Researcher: This site on carbonic anhydrase mixes greasy leucines with lysines and acidic residues, so a binder must cover hydrocarbon while leaving charged groups water or a partner.

The target is: MTEKLFANNKEWVESITRENRDFFINSSRGQSPKIVWFGCSDSRVPVETIVKSGPGEIFVHRNIANQFNHSDLNSLSVLEYAVKFLEVEHVVVCGHYGCGGVLCSMTNNQHGLVDNWIRGIKDVYRNNKKLVESCGSDKEKANLLVELNVKQQVQNISATDIVQTAWAKGKKLTIHGWAYQLDTGLLKDLKVDICSEQDLEDQIYNYKI

The starting minibinder, 69 residues long, is: GNPSGITFDQALRMVARGALPVDPLSDEDEAAARAFYEDYLREQGLSPDDASGVEVINVLLEFDRRRKQ

In silico complex, binder last:
Amino acid sequence: MTEKLFANNKEWVESITRENRDFFINSSRGQSPKIVWFGCSDSRVPVETIVKSGPGEIFVHRNIANQFNHSDLNSLSVLEYAVKFLEVEHVVVCGHYGCGGVLCSMTNNQHGLVDNWIRGIKDVYRNNKKLVESCGSDKEKANLLVELNVKQQVQNISATDIVQTAWAKGKKLTIHGWAYQLDTGLLKDLKVDICSEQDLEDQIYNYKI
Amino acid sequence: GNPSGITFDQALRMVARGALPVDPLSDEDEAAARAFYEDYLREQGLSPDDASGVEVINVLLEFDRRRKQ
Repeated sequence: MTEKLFANNKEWVESITRENRDFFINSSRGQSPKIVWFGCSDSRVPVETIVKSGPGEIFVHRNIANQFNHSDLNSLSVLEYAVKFLEVEHVVVCGHYGCGGVLCSMTNNQHGLVDNWIRGIKDVYRNNKKLVESCGSDKEKANLLVELNVKQQVQNISATDIVQTAWAKGKKLTIHGWAYQLDTGLLKDLKVDICSEQDLEDQIYNYKI
Repeated sequence: GNPSGITFDQALRMVARGALPVDPLSDEDEAAARAFYEDYLREQGLSPDDASGVEVINVLLEFDRRRKQ
């Protein structure tokens, strides 16, 4: 199995260099992505593949259920590097319908450490309990929770000092919320974009710059 | 498609059941909300079947916000 991955890698290099001889030498000199992506680790949602992008185009972070927690140094470091040093113009939170982490959050089944990781999704559920429970089926409830979870991460990112400082300096920066549809391969725009401090739903998060 | 299954009619029923932070709507307000939603769909180039659940809910919340101004 793993030997074929090396063979495939060599074929990919040949394909790229046949079209652009100096691609890898030029790529090795630096990166200038305009997008940072916070996606799910689900193997069915490979970032570059689903948007037909190549090396250097997207700065990528993936974790279970595309979380962005306020005290998670890993995702905060990715956001800071992307916004402050790479000067990305777009932050994308991309979830997907049928997300295992979202489904697990809707039960009391025990899976170990991931249970602690997804507690924030249970908070999203609790904060929207009447809304979620008004859906007609368990599948529809889970699909709505996927969307609400993405919305929450968009709000978390937009509330950081990182993003608000960029806006205060006049940087054009949009925080997007999308959901990938496993059964069609299409992205759905959830229409939860936050483009400025004025788009924040609550003013309690505002930083004084 | 709309994987959450939430239609605008369902969102209005959610208001009536207290599932959304929207004050109860009169029949006149419901008619105005539907017109607002139809205008939104036209502006976005969307069919009713393609709006997401969050999108439908947010349009109704925006209608409520504007009518309270």

How do they meet?

Modeller: Every structure and binding effect here is computed, not measured. The binder's N-terminal loop lies along target Y97, N143 and L144, helix 1 meets L131 and S134, and helix 3 sits against E147, L148 and K191.

Researcher: What does A19M do, in the loop after helix 1?

Modeller: Predicted binding is weaker. Alanine rests against target K130, whereas the methionine variant has no reliable placement. The longer chain may not fit, but that is an inference.

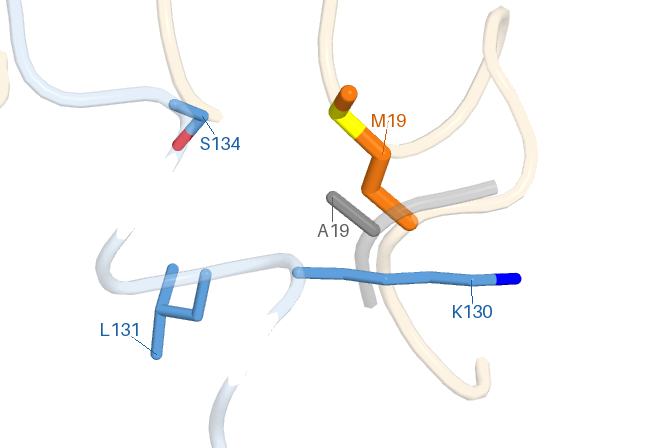
A19M is shown by target K130, L131 and S134, with the old side chain gray, the new orange and target residues blue. In every panel, a dashed line is a polar contact in that particular model; the text follows the consensus of the predictions, so the two can differ.

Researcher: And S4I, in the N-terminal loop?

Modeller: It underperforms in silico. Serine lies against target L144; isoleucine instead meets Y97 and Q181, its backbone hydrogen-bonding to N143. Binder Q10 gains a bond to target E140, but binder P3 loses its Y97 packing and N143 bond, and binder G1 releases K188. Isoleucine seems to displace its neighbour.

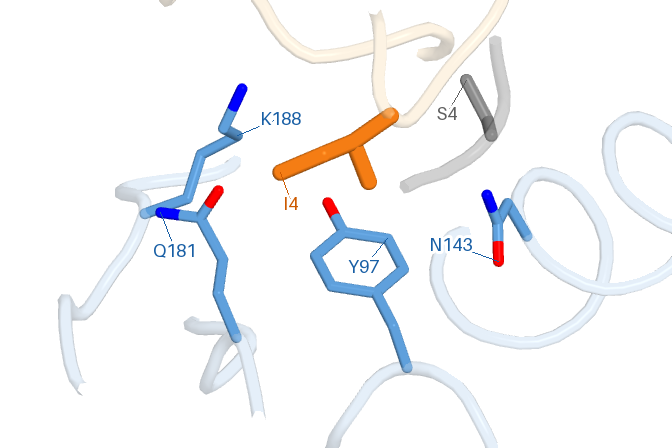
S4I is shown by target Y97, N143, Q181 and K188, with the old binder overlaid on the new pose.

Researcher: What about N2M, in the same loop?

Modeller: It is expected to hurt. Asparagine only grazes target E147, and the variant cannot be placed with confidence, so the contacts leave this unexplained.

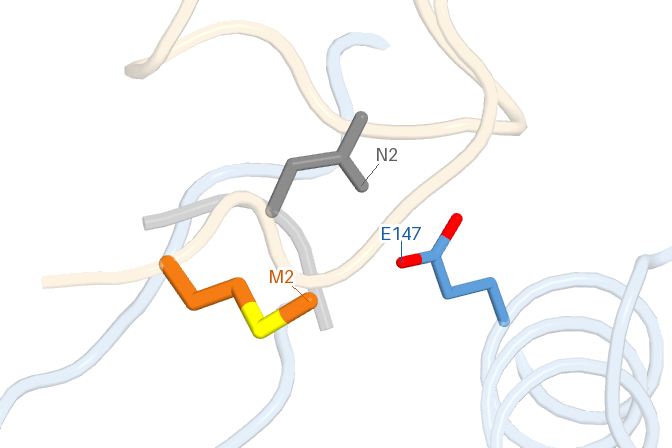
N2M is overlaid on the earlier pose near target E147.

Researcher: Next door, P3S?

Modeller: Predicted affinity is lower. Proline nestles against target Y97 and N143, with a backbone bond to the latter. Serine hydrogen-bonds to target Q181 and D183 instead. New bonds form elsewhere, but binder G1, S4 and I6 lose contacts, suggesting that the rigid ring organizes the loop.

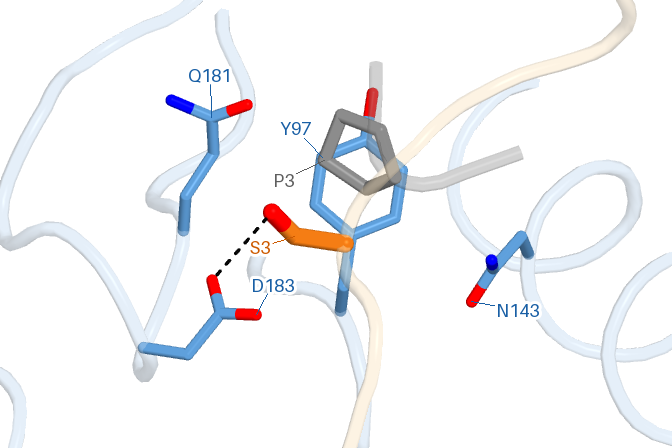
P3S is shown by target Y97, N143, Q181 and D183, with the old binder overlaid on the new pose.

Researcher: How does G53H fare, at the start of helix 3?

Modeller: The variant is expected to be a weaker binder. Glycine's backbone hydrogen-bonds to target E147, and with histidine no dependable pose emerges. A side chain may obstruct that close approach.

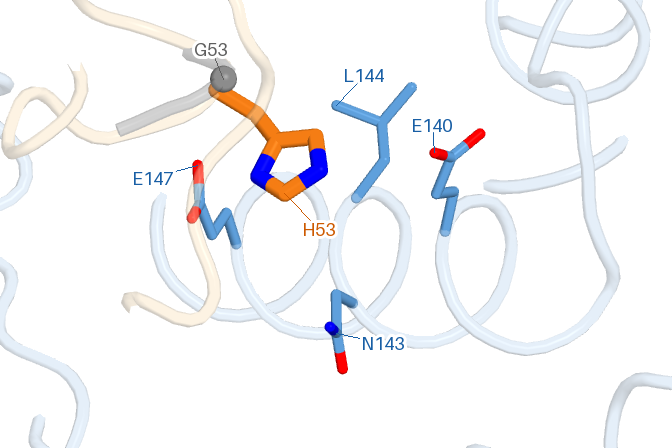
G53H appears with target E140, N143, L144 and E147.

Researcher: Back in the N-terminal loop, P3T?

Modeller: It underperforms the incumbent in silico. Threonine keeps target Y97 and bonds to D183, but gives up N143. Binder Q10, R17 and G18 gain hydrogen bonds, while G1, S4 and I6 lose the same contacts as with serine, again pointing to proline's shape.

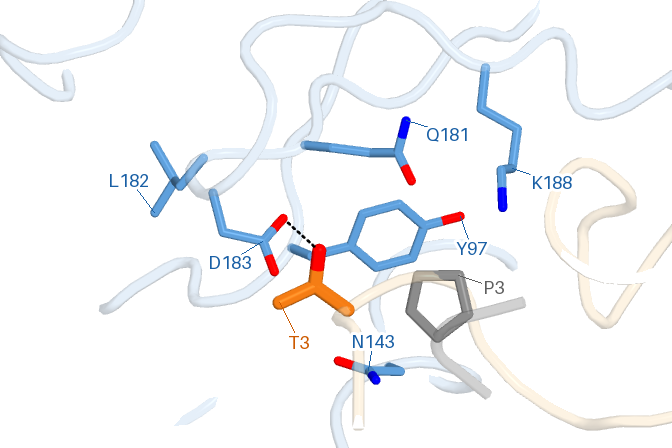
P3T appears with target Y97, N143, Q181, L182, D183 and K188.

Researcher: And G53R, on helix 3?

Modeller: Predicted binding is far weaker. Arginine could in principle pair with target E147, glycine's backbone partner, yet no convincing complex results. As with histidine, lack of room is a plausible cause.

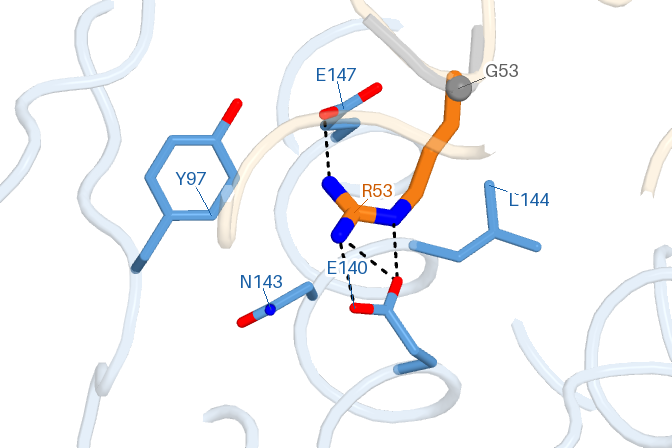
G53R appears with target Y97, E140, N143, L144 and E147.

Researcher: What about R34Y, on helix 2?

Modeller: Predicted affinity is about the same. Neither residue makes lasting contact with the target, and the starting design remains the incumbent.

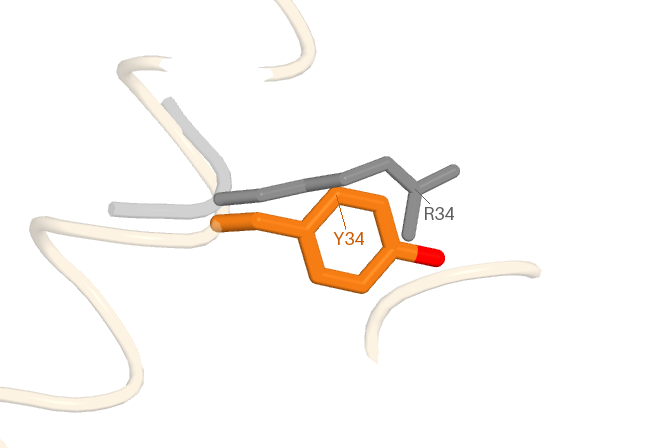
R34Y is shown with no target residue close enough to draw.

Researcher: What happens with S4G?

Modeller: It is expected to hurt. Serine's packing on target L144 gives way to glancing contacts with Y97, N143, E147 and K188. Binder N2, Q10 and R17 gain hydrogen bonds, but G1, P3 and I6 lose contacts. Glycine may leave the loop too flexible.

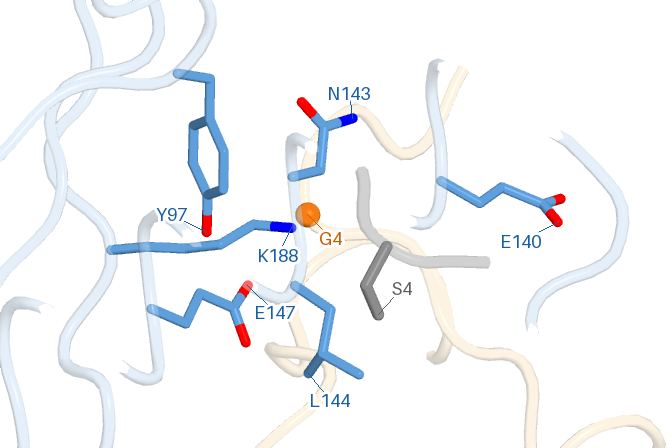
S4G appears with target Y97, E140, N143, L144, E147 and K188.

Researcher: Further along that loop, I6V?

Modeller: It outperforms in silico and becomes the incumbent. Isoleucine presses on target C135 and L144, while valine, a carbon smaller, just brushes them. Binder R17 gains a hydrogen bond to the backbone of target S134, so the trim may let helix 1 settle more favorably.

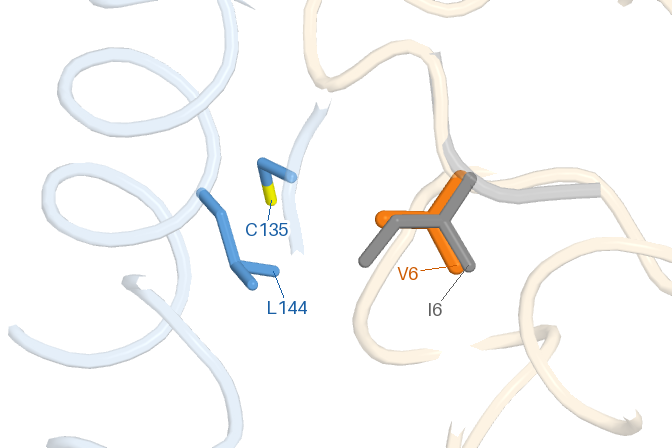
I6V appears with target C135 and L144.

Researcher: With V6 in place, what does S4H do?

Modeller: Predicted affinity is much lower. The incumbent's serine lies against target N143 and L144. Histidine moves onto Y97 and Q181, bonding to Q181, D183 and, through its backbone, N143. Despite further bonds elsewhere, binder G1 and P3 lose their anchors, as with isoleucine. Extra hydrogen bonds apparently cannot repay rearranging this loop.

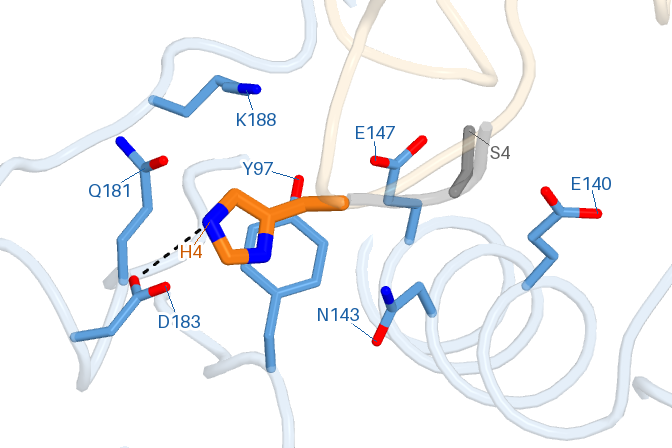
S4H appears with target Y97, E140, N143, E147, Q181, D183 and K188.

Researcher: And A19F, after helix 1?

Modeller: Predicted binding is weaker. Phenylalanine keeps alanine's contact with target K130 and adds S134, but binder R17 loses its S134 bond and binder E55 its salt bridge to target K191. Together with the methionine round, this suggests bulk is poorly tolerated here.

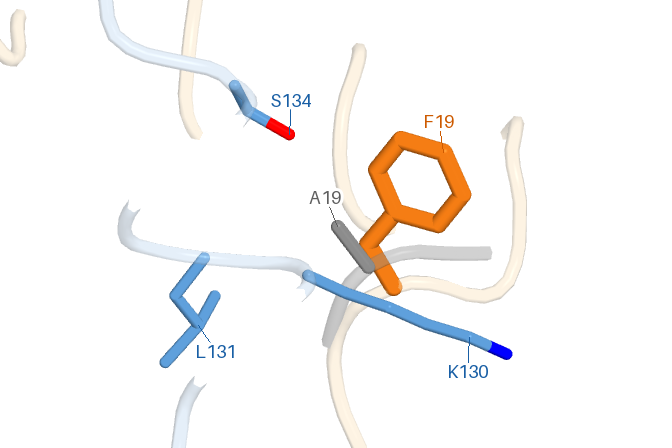
A19F appears with target K130, L131 and S134.

Researcher: What about L46R, in the loop between helices 2 and 3?

Modeller: This variant is expected to be a stronger binder, and the edit is kept alongside I6V. Leucine has no persistent target contact. Arginine sits near target K191, positive beside positive, and that lysine loses its hydrogen bond with binder Q44 and salt bridge with binder E55. These contacts do not explain the gain.

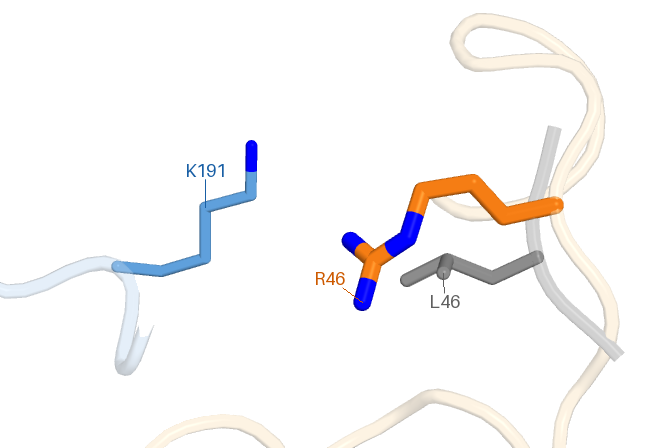
L46R appears with target K191.

Researcher: On helix 2, D29E?

Modeller: Predicted binding is essentially unchanged, so the incumbent stays. The edit preserves the charge, and neither acid steadily engages the target.

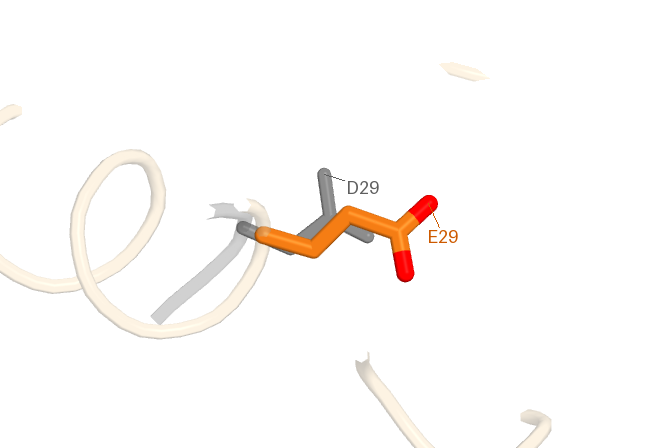
D29E is shown with no target residue close enough to draw.

Researcher: And A51M, in the loop before helix 3?

Modeller: It is expected to help, and is carried forward. Alanine only skims target K188, whereas the backbones of binder M51 and D49 now hydrogen-bond to it, though binder N58 loses its bond to target K151. Lysine's ammonium group suits backbone carbonyls, so methionine may act through loop shape rather than its own packing.

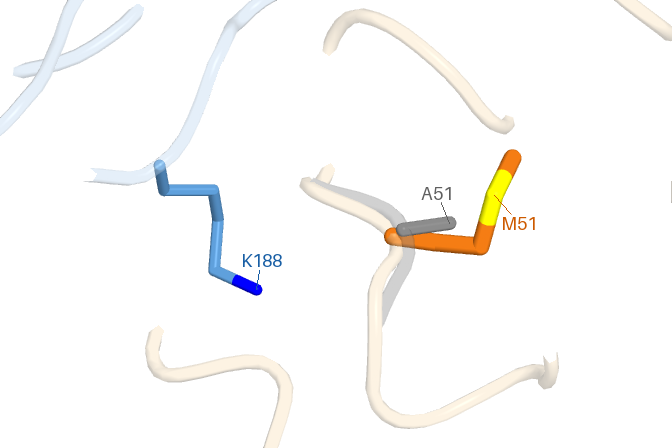
A51M appears with target K188.

Researcher: Which design is best overall?

Modeller: The one carrying I6V, L46R and A51M. Its predicted binding is far stronger than the starting design's, with a confidently modelled interface.

Its sequence is: GNPSGVTFDQALRMVARGALPVDPLSDEDEAAARAFYEDYLREQGRSPDDMSGVEVINVLLEFDRRRKQ

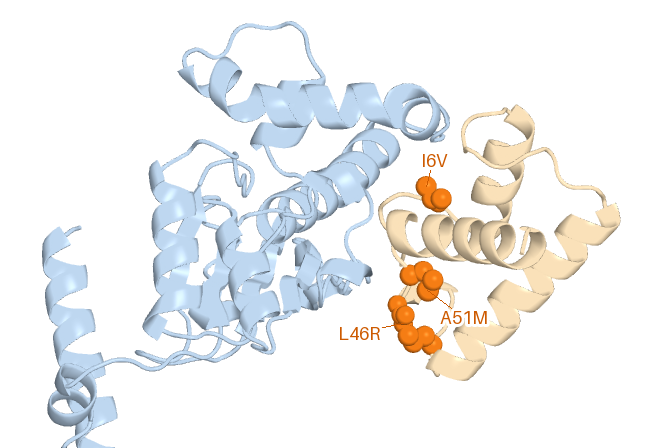
The final complex shows the target pale blue, the binder pale orange and the side chains changed by I6V, L46R and A51M as orange spheres.

Researcher: So what does this target want from a binder?

Modeller: The predictions favor backbone hydrogen bonds to charged residues: binder G1, D49, D50 and M51 to target K188, and binder G53 and V54 to target E147. Hydrophobic side chains cover the leucines, with binder M14, L20 and I57 on target L131 and binder V54 on target L148.

In the binder's N-terminal loop, they favor rigid proline at 3 against target Y97 and N143, small serine at 4 against L144, and valine over isoleucine at 6. They also prefer methionine at 51 and, for unclear reasons, arginine at 46. They disfavor bulk in place of binder A19 or G53, and edits that gain new contacts at the expense of the N-terminal loop's existing ones.